# Interface mutations in a minibinder designed against a Nonomuraea dietziae repressor protein

## Sequences and site

Target sequence: MAITNSAAEAASSGVPNLPSGSVAPCSATAWSPALSWPAPKAPLGEEERRETYEGHTTALVAGGVESRTAAQDLLFTVLGLVQWNFSVPQLRRLVLDEPDAARSLARRRATVVDLARLIVERA

Starting binder sequence: KKKKMTKKSKKKIRAEFDLPANAAFTEADEIFDRFEERAEEDDDDERERALFEIENIFMAFLVYAIKIIKKAEKLEEE

Predicted complex (target, then binder):
Amino acid sequence: MAITNSAAEAASSGVPNLPSGSVAPCSATAWSPALSWPAPKAPLGEEERRETYEGHTTALVAGGVESRTAAQDLLFTVLGLVQWNFSVPQLRRLVLDEPDAARSLARRRATVVDLARLIVERA
Amino acid sequence: KKKKMTKKSKKKIRAEFDLPANAAFTEADEIFDRFEERAEEDDDDERERALFEIENIFMAFLVYAIKIIKKAEKLEEE
């Protein structure tokens, strides 16, 4: 399987090549903190998510972060660094000038890991 | 005063980071690809679940990364 159906179709014509079945409508064009704006609603599975983030916060403190507040701020910062790479694929493609999603994410991987390391060393 | 990491400690920390980070991104890519296959239905709930799974993978990586770095700093103090 050398080429996906979508990639082959895009290469063969000059028409718009955004397949309607891709994530383009929900993640490519809209700034969206994964979660709802402008009218805040409870996220899907709010209780489960709250428990998970509390667990991550506790683990960060146990791992050496100075306080629960510092762990929460670190958690929220890293969530942004990670989630952004998957939430806005069209913006990622435009900013990085790399149309292949796998190559662009691999490039982001190296940068996000390095930044997470620097952030942790400061914590 | 800023502690300077030795060349050996930097190499060890980098190695302990890179494998879990690559695994985390690979798993996140697989989750996102499965979501894209189903996104034809434009289901906001499935999108939120996929993003939550991706978040949890990277938070597990972050917790692991902090433990590695704090352990390395403690060993250098000894």

The target is the HTH-type transcriptional repressor Sco4008 C-terminal domain-containing protein of Nonomuraea dietziae, and the sequence shown may be a single domain of it. The site is mostly helical and mixes hydrophobic side chains with polar and charged ones. The binder is a 78-residue minibinder whose starting sequence cannot be placed reliably on the target.

All structures and binding effects described here are computed predictions, not measurements. Each design is made from, and compared with, the baseline, meaning the best design up to that point.

## The latter part of binder helix 1

The F32Y variant is predicted to bind the target about as well as the baseline, here the starting sequence. The mutation adds a hydroxyl to an aromatic ring in helix 1. Neither version settles into a reliable position on the target, so there are no contacts to interpret, and the mutation is not kept.

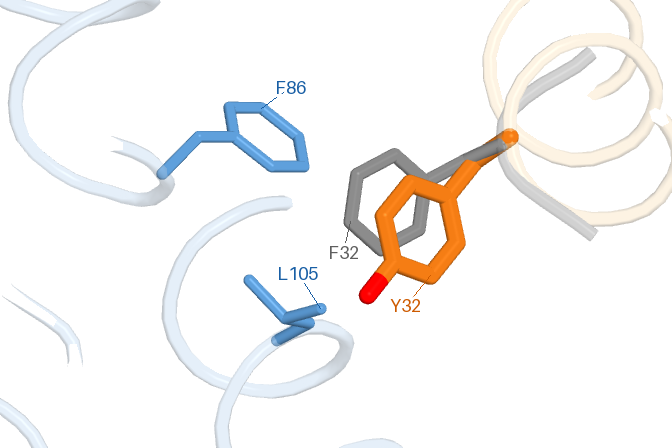
F32Y near target F86 and L105, with the old binder laid onto the new pose, the old side chain in gray, the new one in orange and target residues in blue. Dashes in these pictures mark polar contacts in a single prediction; the text goes by what most predictions agree on, which may be fewer bonds.

For F25W/D29V, the prediction is much better binding. The binder now adopts a defined pose. In helix 1, W25 lies against target N85, F86, L105, R108, R109 and V112 and hydrogen-bonds to the backbone of target L105. One turn along, binder V29 meets target F86. Tryptophan offers a broader ring than phenylalanine and adds an NH donor, while valine replaces a carboxylate that would be costly to bury against an aromatic ring. Either change could plausibly help, and their contributions cannot be separated. This design becomes the baseline.

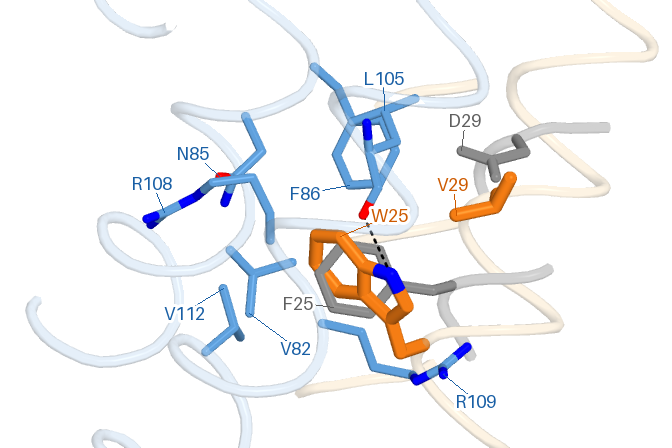
F25W/D29V with target V82, N85, F86, L105, R108, R109 and V112.

## The faces opposite target R117, Y53 and L60

With F17G/E55R, the binder is expected to bind the target far less readily. In helix 1, F17 covers target A116, R117 and V120, whereas glycine makes no lasting contact. In helix 2, E55 forms a salt bridge with target R49. Arginine loses that pairing, although it hydrogen-bonds to target Y53 and Q83. The pose shifts, and binder R14 gains a salt bridge to target E121, but binder L51, M59 and L62 part from target F86, Y53 and L75, respectively. The missing ring, the flexibility of glycine and the reversed charge may all contribute. Neither mutation is kept.

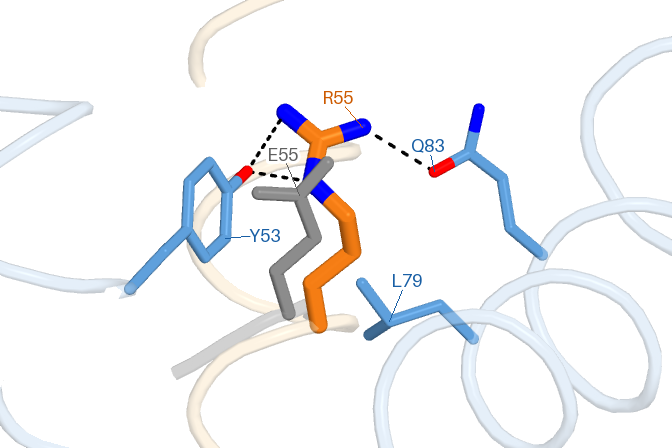
E55R with target Y53, L79 and Q83, the old binder laid onto the new pose.

The R14L/A60E variant is predicted to bind about as well as the baseline. In helix 1, R14 rests against target R117, bringing like charges together. Leucine removes that charge while touching target R117 and E121. In helix 2, A60 only grazes target H56, and the longer glutamate makes fuller contact. The pose shifts and binder F52 reaches target L44. These seemingly favorable changes yield no net predicted gain, so the baseline stands.

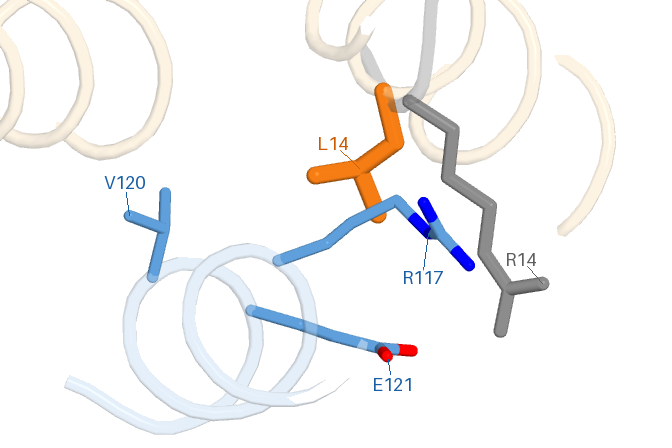
R14L with target R117, V120 and E121, the old binder laid onto the new pose.

For V63A/I66L, the prediction is much worse binding. Both positions lie in helix 2, facing a largely nonpolar patch. Binder V63 touches target A59 and L60, but alanine reaches only A59. Binder L66 keeps the contacts of isoleucine with target L60, G63, V65 and V120 but loses target L74, as does binder L62. Other contacts rearrange, including a new hydrogen bond from binder N56 to target H56. Since both replacements are nonpolar, the patch appears sensitive to size and shape, though neither mutation is isolated. Both are set aside.

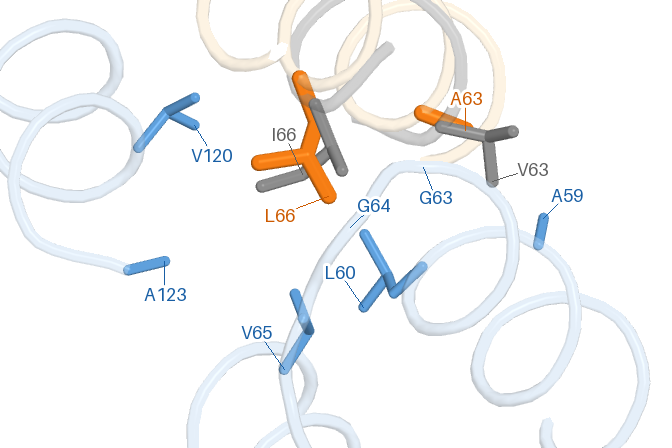
V63A/I66L with target A59, L60, G63, G64, V65, V120 and A123.

With A28G/A60V, the binder is expected to bind less readily. The methyl group of A28 in helix 1 sits against target F86, which glycine scarcely reaches. In helix 2, V60 only brushes target H56, as alanine does. The pose shifts, adding some contacts but separating binder F17, M59 and L62 from target V120, Y53 and L75, respectively. Looser packing at target F86 is one possible cause, and both new residues also favor helices less than alanine does. The baseline is unchanged.

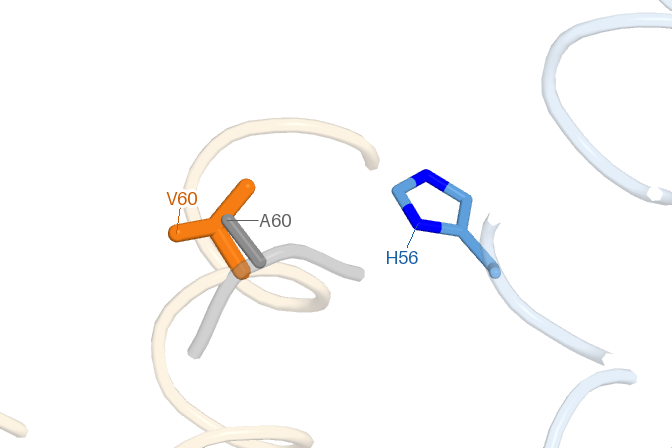
A60V with target H56, the old binder laid onto the new pose.

## The target helix from V113 to E121

The E73P variant is predicted to bind about as well as the baseline. Binder E73, late in helix 2, makes only glancing contact with target E121, and proline makes no stable contact. Proline usually disrupts a helix, and the pose does shift, but this position may be peripheral enough to tolerate it. The mutation is not carried forward.

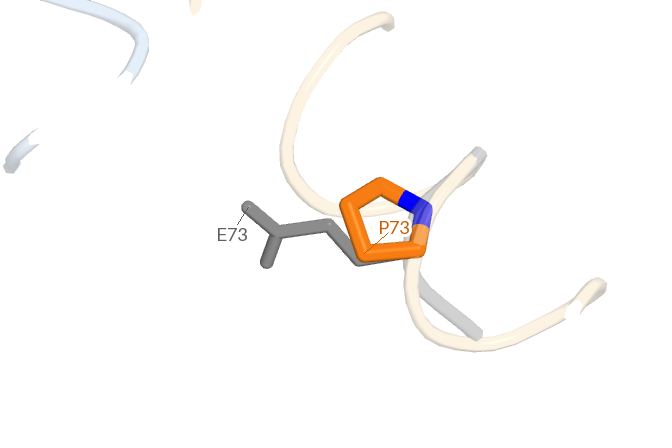
E73P, with the old binder laid onto the new pose and no target residue close enough to be drawn.

For A21K, the prediction is worse binding. Binder A21 in helix 1 fits against target V113, whereas lysine finds no steady partner. In the shifted pose, binder F17 and W25 reach target V113, but W25 leaves target N85 and F86, and binder N22 loses a hydrogen bond to target R109. A long, charged side chain probably fits poorly at this close nonpolar contact and displaces its neighbors. Alanine is retained.

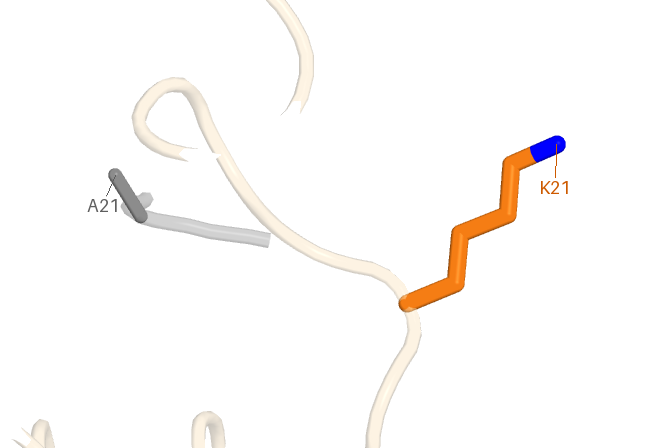
A21K, with the old binder laid onto the new pose and no target residue near enough to appear.

With I69Y, the binder is expected to bind more readily. In helix 2, I69 touches target V120, while tyrosine extends across both V120 and E121. Binder I66 gives up its own contact with target V120. The larger ring probably covers this part of the target helix more fully, and its hydroxyl suits a border between nonpolar and charged surface. I69Y joins F25W/D29V in the baseline.

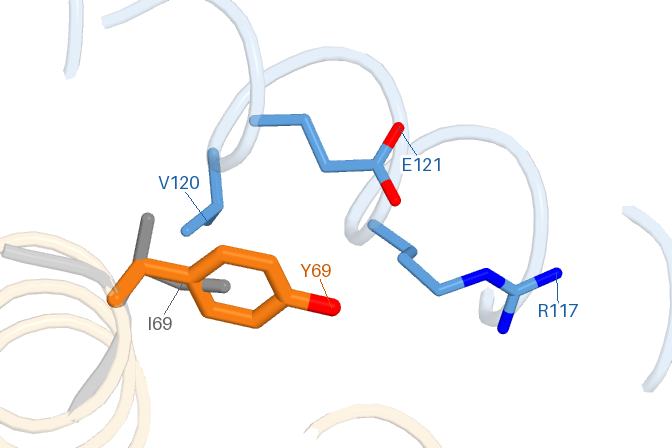
I69Y with target R117, V120 and E121, the old binder laid onto the new pose.

## The polar patch at target R49, Y53 and Q83

The E55D variant is predicted to bind about as well as the new baseline. Binder E55 forms a salt bridge with target R49, hydrogen-bonds to target Y53 and lies against target L79 and Q83. The shorter aspartate loses the salt bridge but stays beside target L79 and hydrogen-bonds to both Y53 and Q83. The added bond may offset the loss, or the salt bridge may contribute little. Glutamate stays.

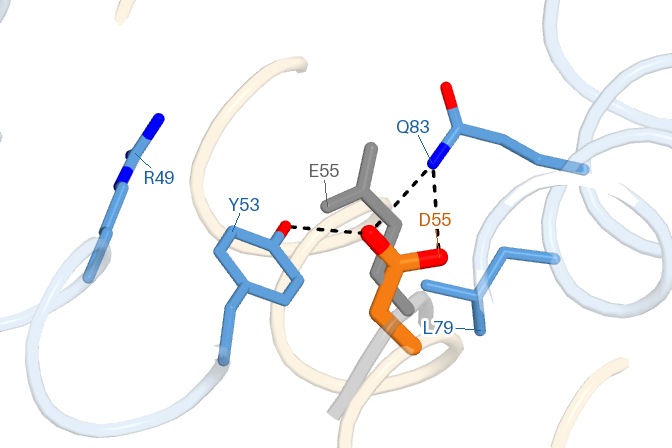
E55D with target R49, Y53, L79 and Q83.

For D42G/E55D, the prediction is essentially unchanged binding. Binder position 42 lies in a loop and has no lasting contact with the target as either aspartate or glycine. Binder D55 again trades the salt bridge with target R49 for a hydrogen bond to target Q83. The match with E55D alone suggests that the loop mutation has little effect. Neither is kept.

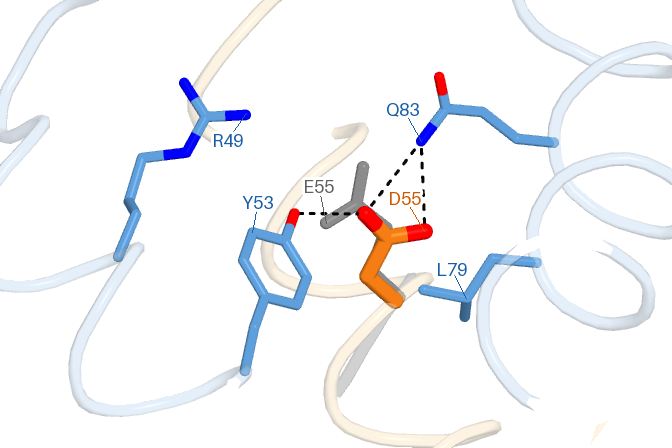
E55D in the D42G/E55D design, with target R49, Y53, L79 and Q83.

## Binder helix 1 and the start of helix 2

With F32Y/D45E, the binder is expected to bind as before. Either ring at binder position 32 rests against target F86 and L105. Early in helix 2, D45 skims target P43, while the longer glutamate reaches target L44. Binder N22 also gains a backbone hydrogen bond to target R109. The ring contacts are preserved and the additions seem to matter little, so the baseline stands.

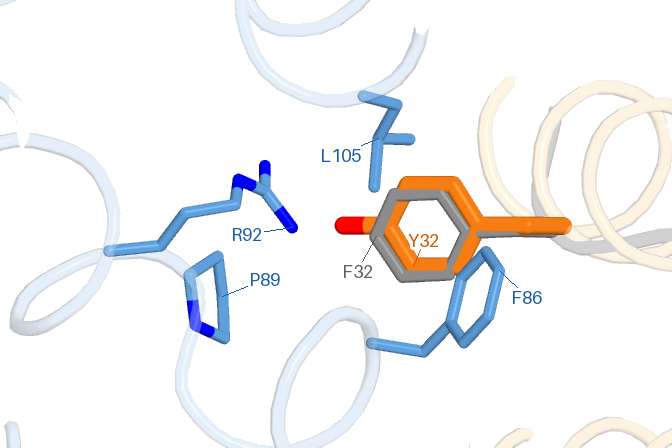
F32Y in the F32Y/D45E design, with target F86, P89, R92 and L105.

The F32Y/R49N variant is predicted to bind about as well as the baseline. Binder Y32 again keeps the contacts with target F86 and L105, and the backbone hydrogen bond from binder N22 to target R109 reappears. Binder R49 in helix 2 only grazes target A42, and asparagine similarly grazes target L44, so there is probably little to lose there. Neither mutation is adopted.

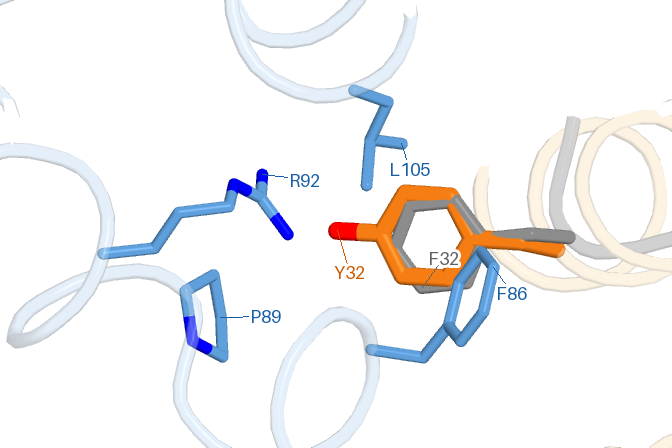
F32Y in the F32Y/R49N design, with target F86, P89, R92 and L105.

For D18A, the prediction is worse binding. Binder D18 in helix 1 forms a salt bridge with target R117, while alanine has no steady contact. The pose shifts, pairing binder R14 with target E121 and bringing binder F17 to target V113, without making up the difference. This single mutation suggests that the carboxylate matters, perhaps partly because it offsets the positive charges of target R117 and nearby binder R14. Aspartate is retained.

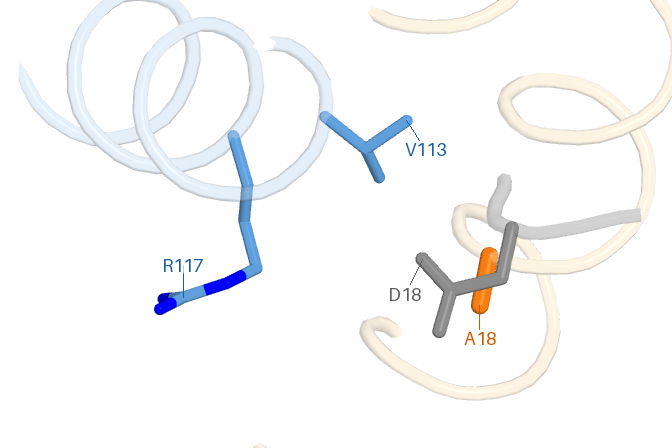
D18A with target V113 and R117.

With F32Y alone, now on a baseline with a defined pose, the binder is expected to bind as before. Tyrosine meets target F86 and L105 just as phenylalanine does, and binder N22 again gains its backbone hydrogen bond to target R109. The shared ring appears to supply the packing, with the hydroxyl merely tolerated. Phenylalanine stays.

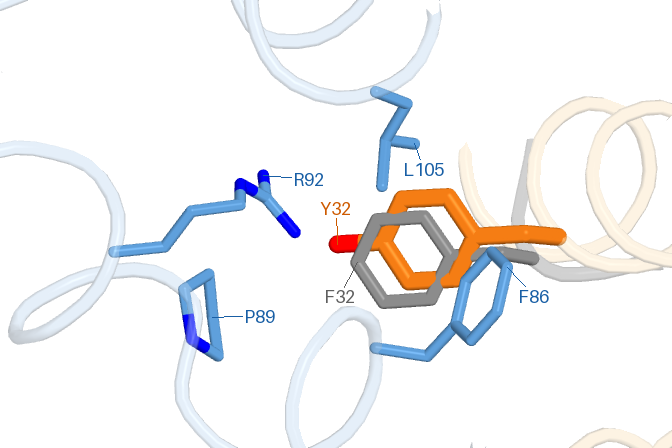
F32Y with target F86, P89, R92 and L105.

## The flanks of the interface

The I66Y/K70A variant is predicted to bind far less tightly than the baseline. In helix 2, tyrosine keeps the contacts of I66 with target L60, V65 and L74, loses target G63 and adds target V120 and A123. Binder K70 lies along target G64 and hydrogen-bonds to the backbone of target A123. Alanine does neither and only brushes target G63. The bulky ring may fit this patch poorly, the lost lysine interactions may be costly, or both. The pair is set aside.

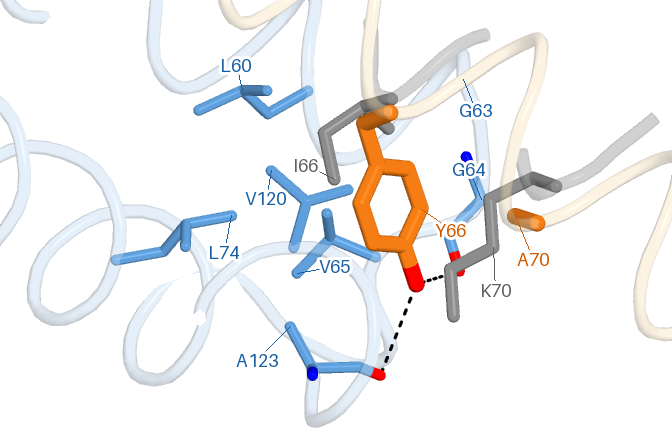
I66Y/K70A with target L60, G63, G64, V65, L74, V120 and A123.

For D44E/R49N, the prediction is essentially unchanged binding. At the start of helix 2, neither acid at position 44 holds a contact with the target, and N49 gives up the marginal contact of arginine with target A42. Elsewhere, binder E55 loses its salt bridge to target R49 and its packing against target Y53. As with E55D, that salt bridge appears dispensable. The baseline remains.

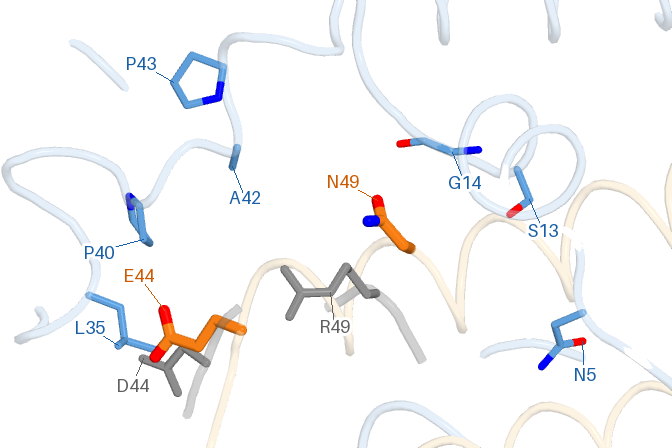
D44E/R49N with target N5, S13, G14, L35, P40, A42 and P43.

With R49N alone, the binder is expected to bind as before. Arginine lightly touches target A42, and asparagine lightly touches target A42 and P43. Together with the paired designs, this suggests that binder position 49 needs neither the length nor the charge of arginine. The mutation is not kept.

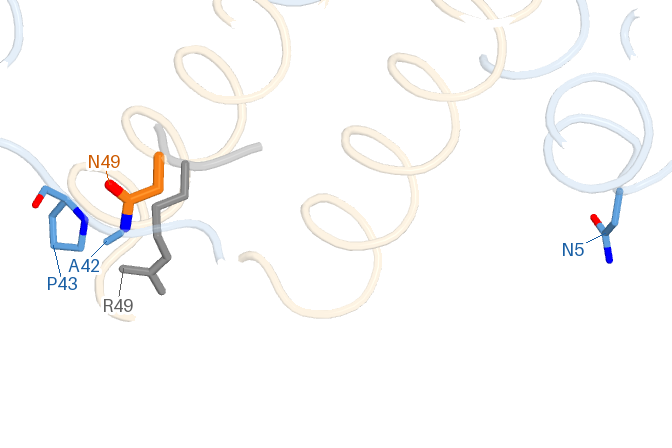
R49N with target N5, A42 and P43.

The F17W variant is predicted to bind far less tightly than the baseline. In helix 1, F17 fits against target A116, R117 and V120, whereas tryptophan no longer reaches A116. The pose shifts, and binder E55 loses its packing against target Y53 and Q83, while binder M59 also leaves target Y53. New hydrogen bonds, from binder N56 to target H56 and from binder Y69 to the backbone of target E121, do not compensate. The larger ring probably cannot seat in the same place, and the disturbance seems to spread to helix 2. Phenylalanine is retained.

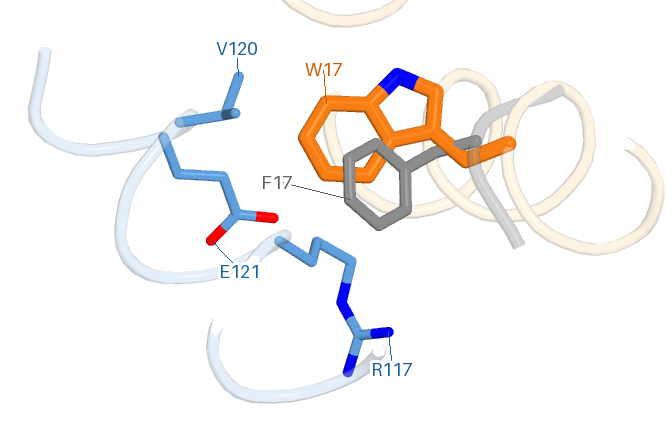
F17W with target R117, V120 and E121, the old binder laid onto the new pose.

## The whole interface

The best design overall is F25W/D29V/I69Y. It has a confidently modelled interface and is predicted to bind far better than the starting sequence.

Final binder sequence: KKKKMTKKSKKKIRAEFDLPANAAWTEAVEIFDRFEERAEEDDDDERERALFEIENIFMAFLVYAIKIYKKAEKLEEE

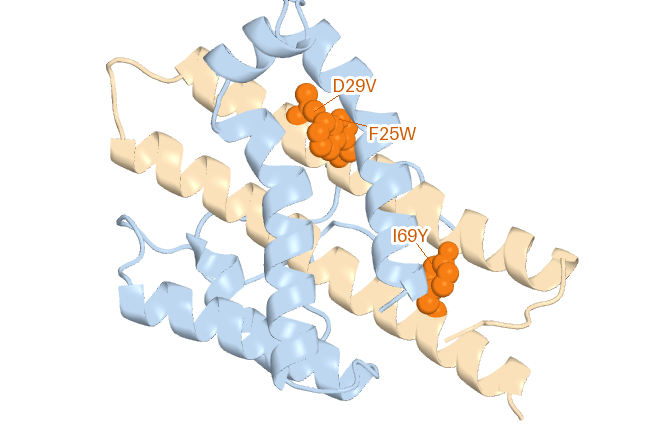
The whole final complex, with the target in pale blue, the binder in pale orange and the side chains that differ from the start as orange spheres.

The predictions favor a largely hydrophobic face spanning both binder helices. In helix 1, they favor W25 and V29, introduced together, alongside A28 and either phenylalanine or tyrosine at position 32, all gathered around target F86. Along the target helix from V113 to E121, they favor a binder with phenylalanine at 17, an acid at 18 to pair with target R117, a small nonpolar residue at 21 and tyrosine at 69.

In helix 2, the predictions favor keeping the branched V63 and I66 against target L60, and K70 near the backbone of target A123, although this evidence comes only from paired mutations. Either acid serves at binder position 55, where both hydrogen-bond to target Y53. Binder positions 42, 44, 45, 49 and 73 tolerate the replacements tried without a predicted gain.

The clearest changes to avoid in the binder are tryptophan at 17, loss of the acid at 18 and lysine at 21. The predictions also disfavor F17G/E55R, V63A/I66L, A28G/A60V and I66Y/K70A as pairs. Each of these designs gains contacts somewhere, so a new contact is best judged against the packing and polar interactions it displaces.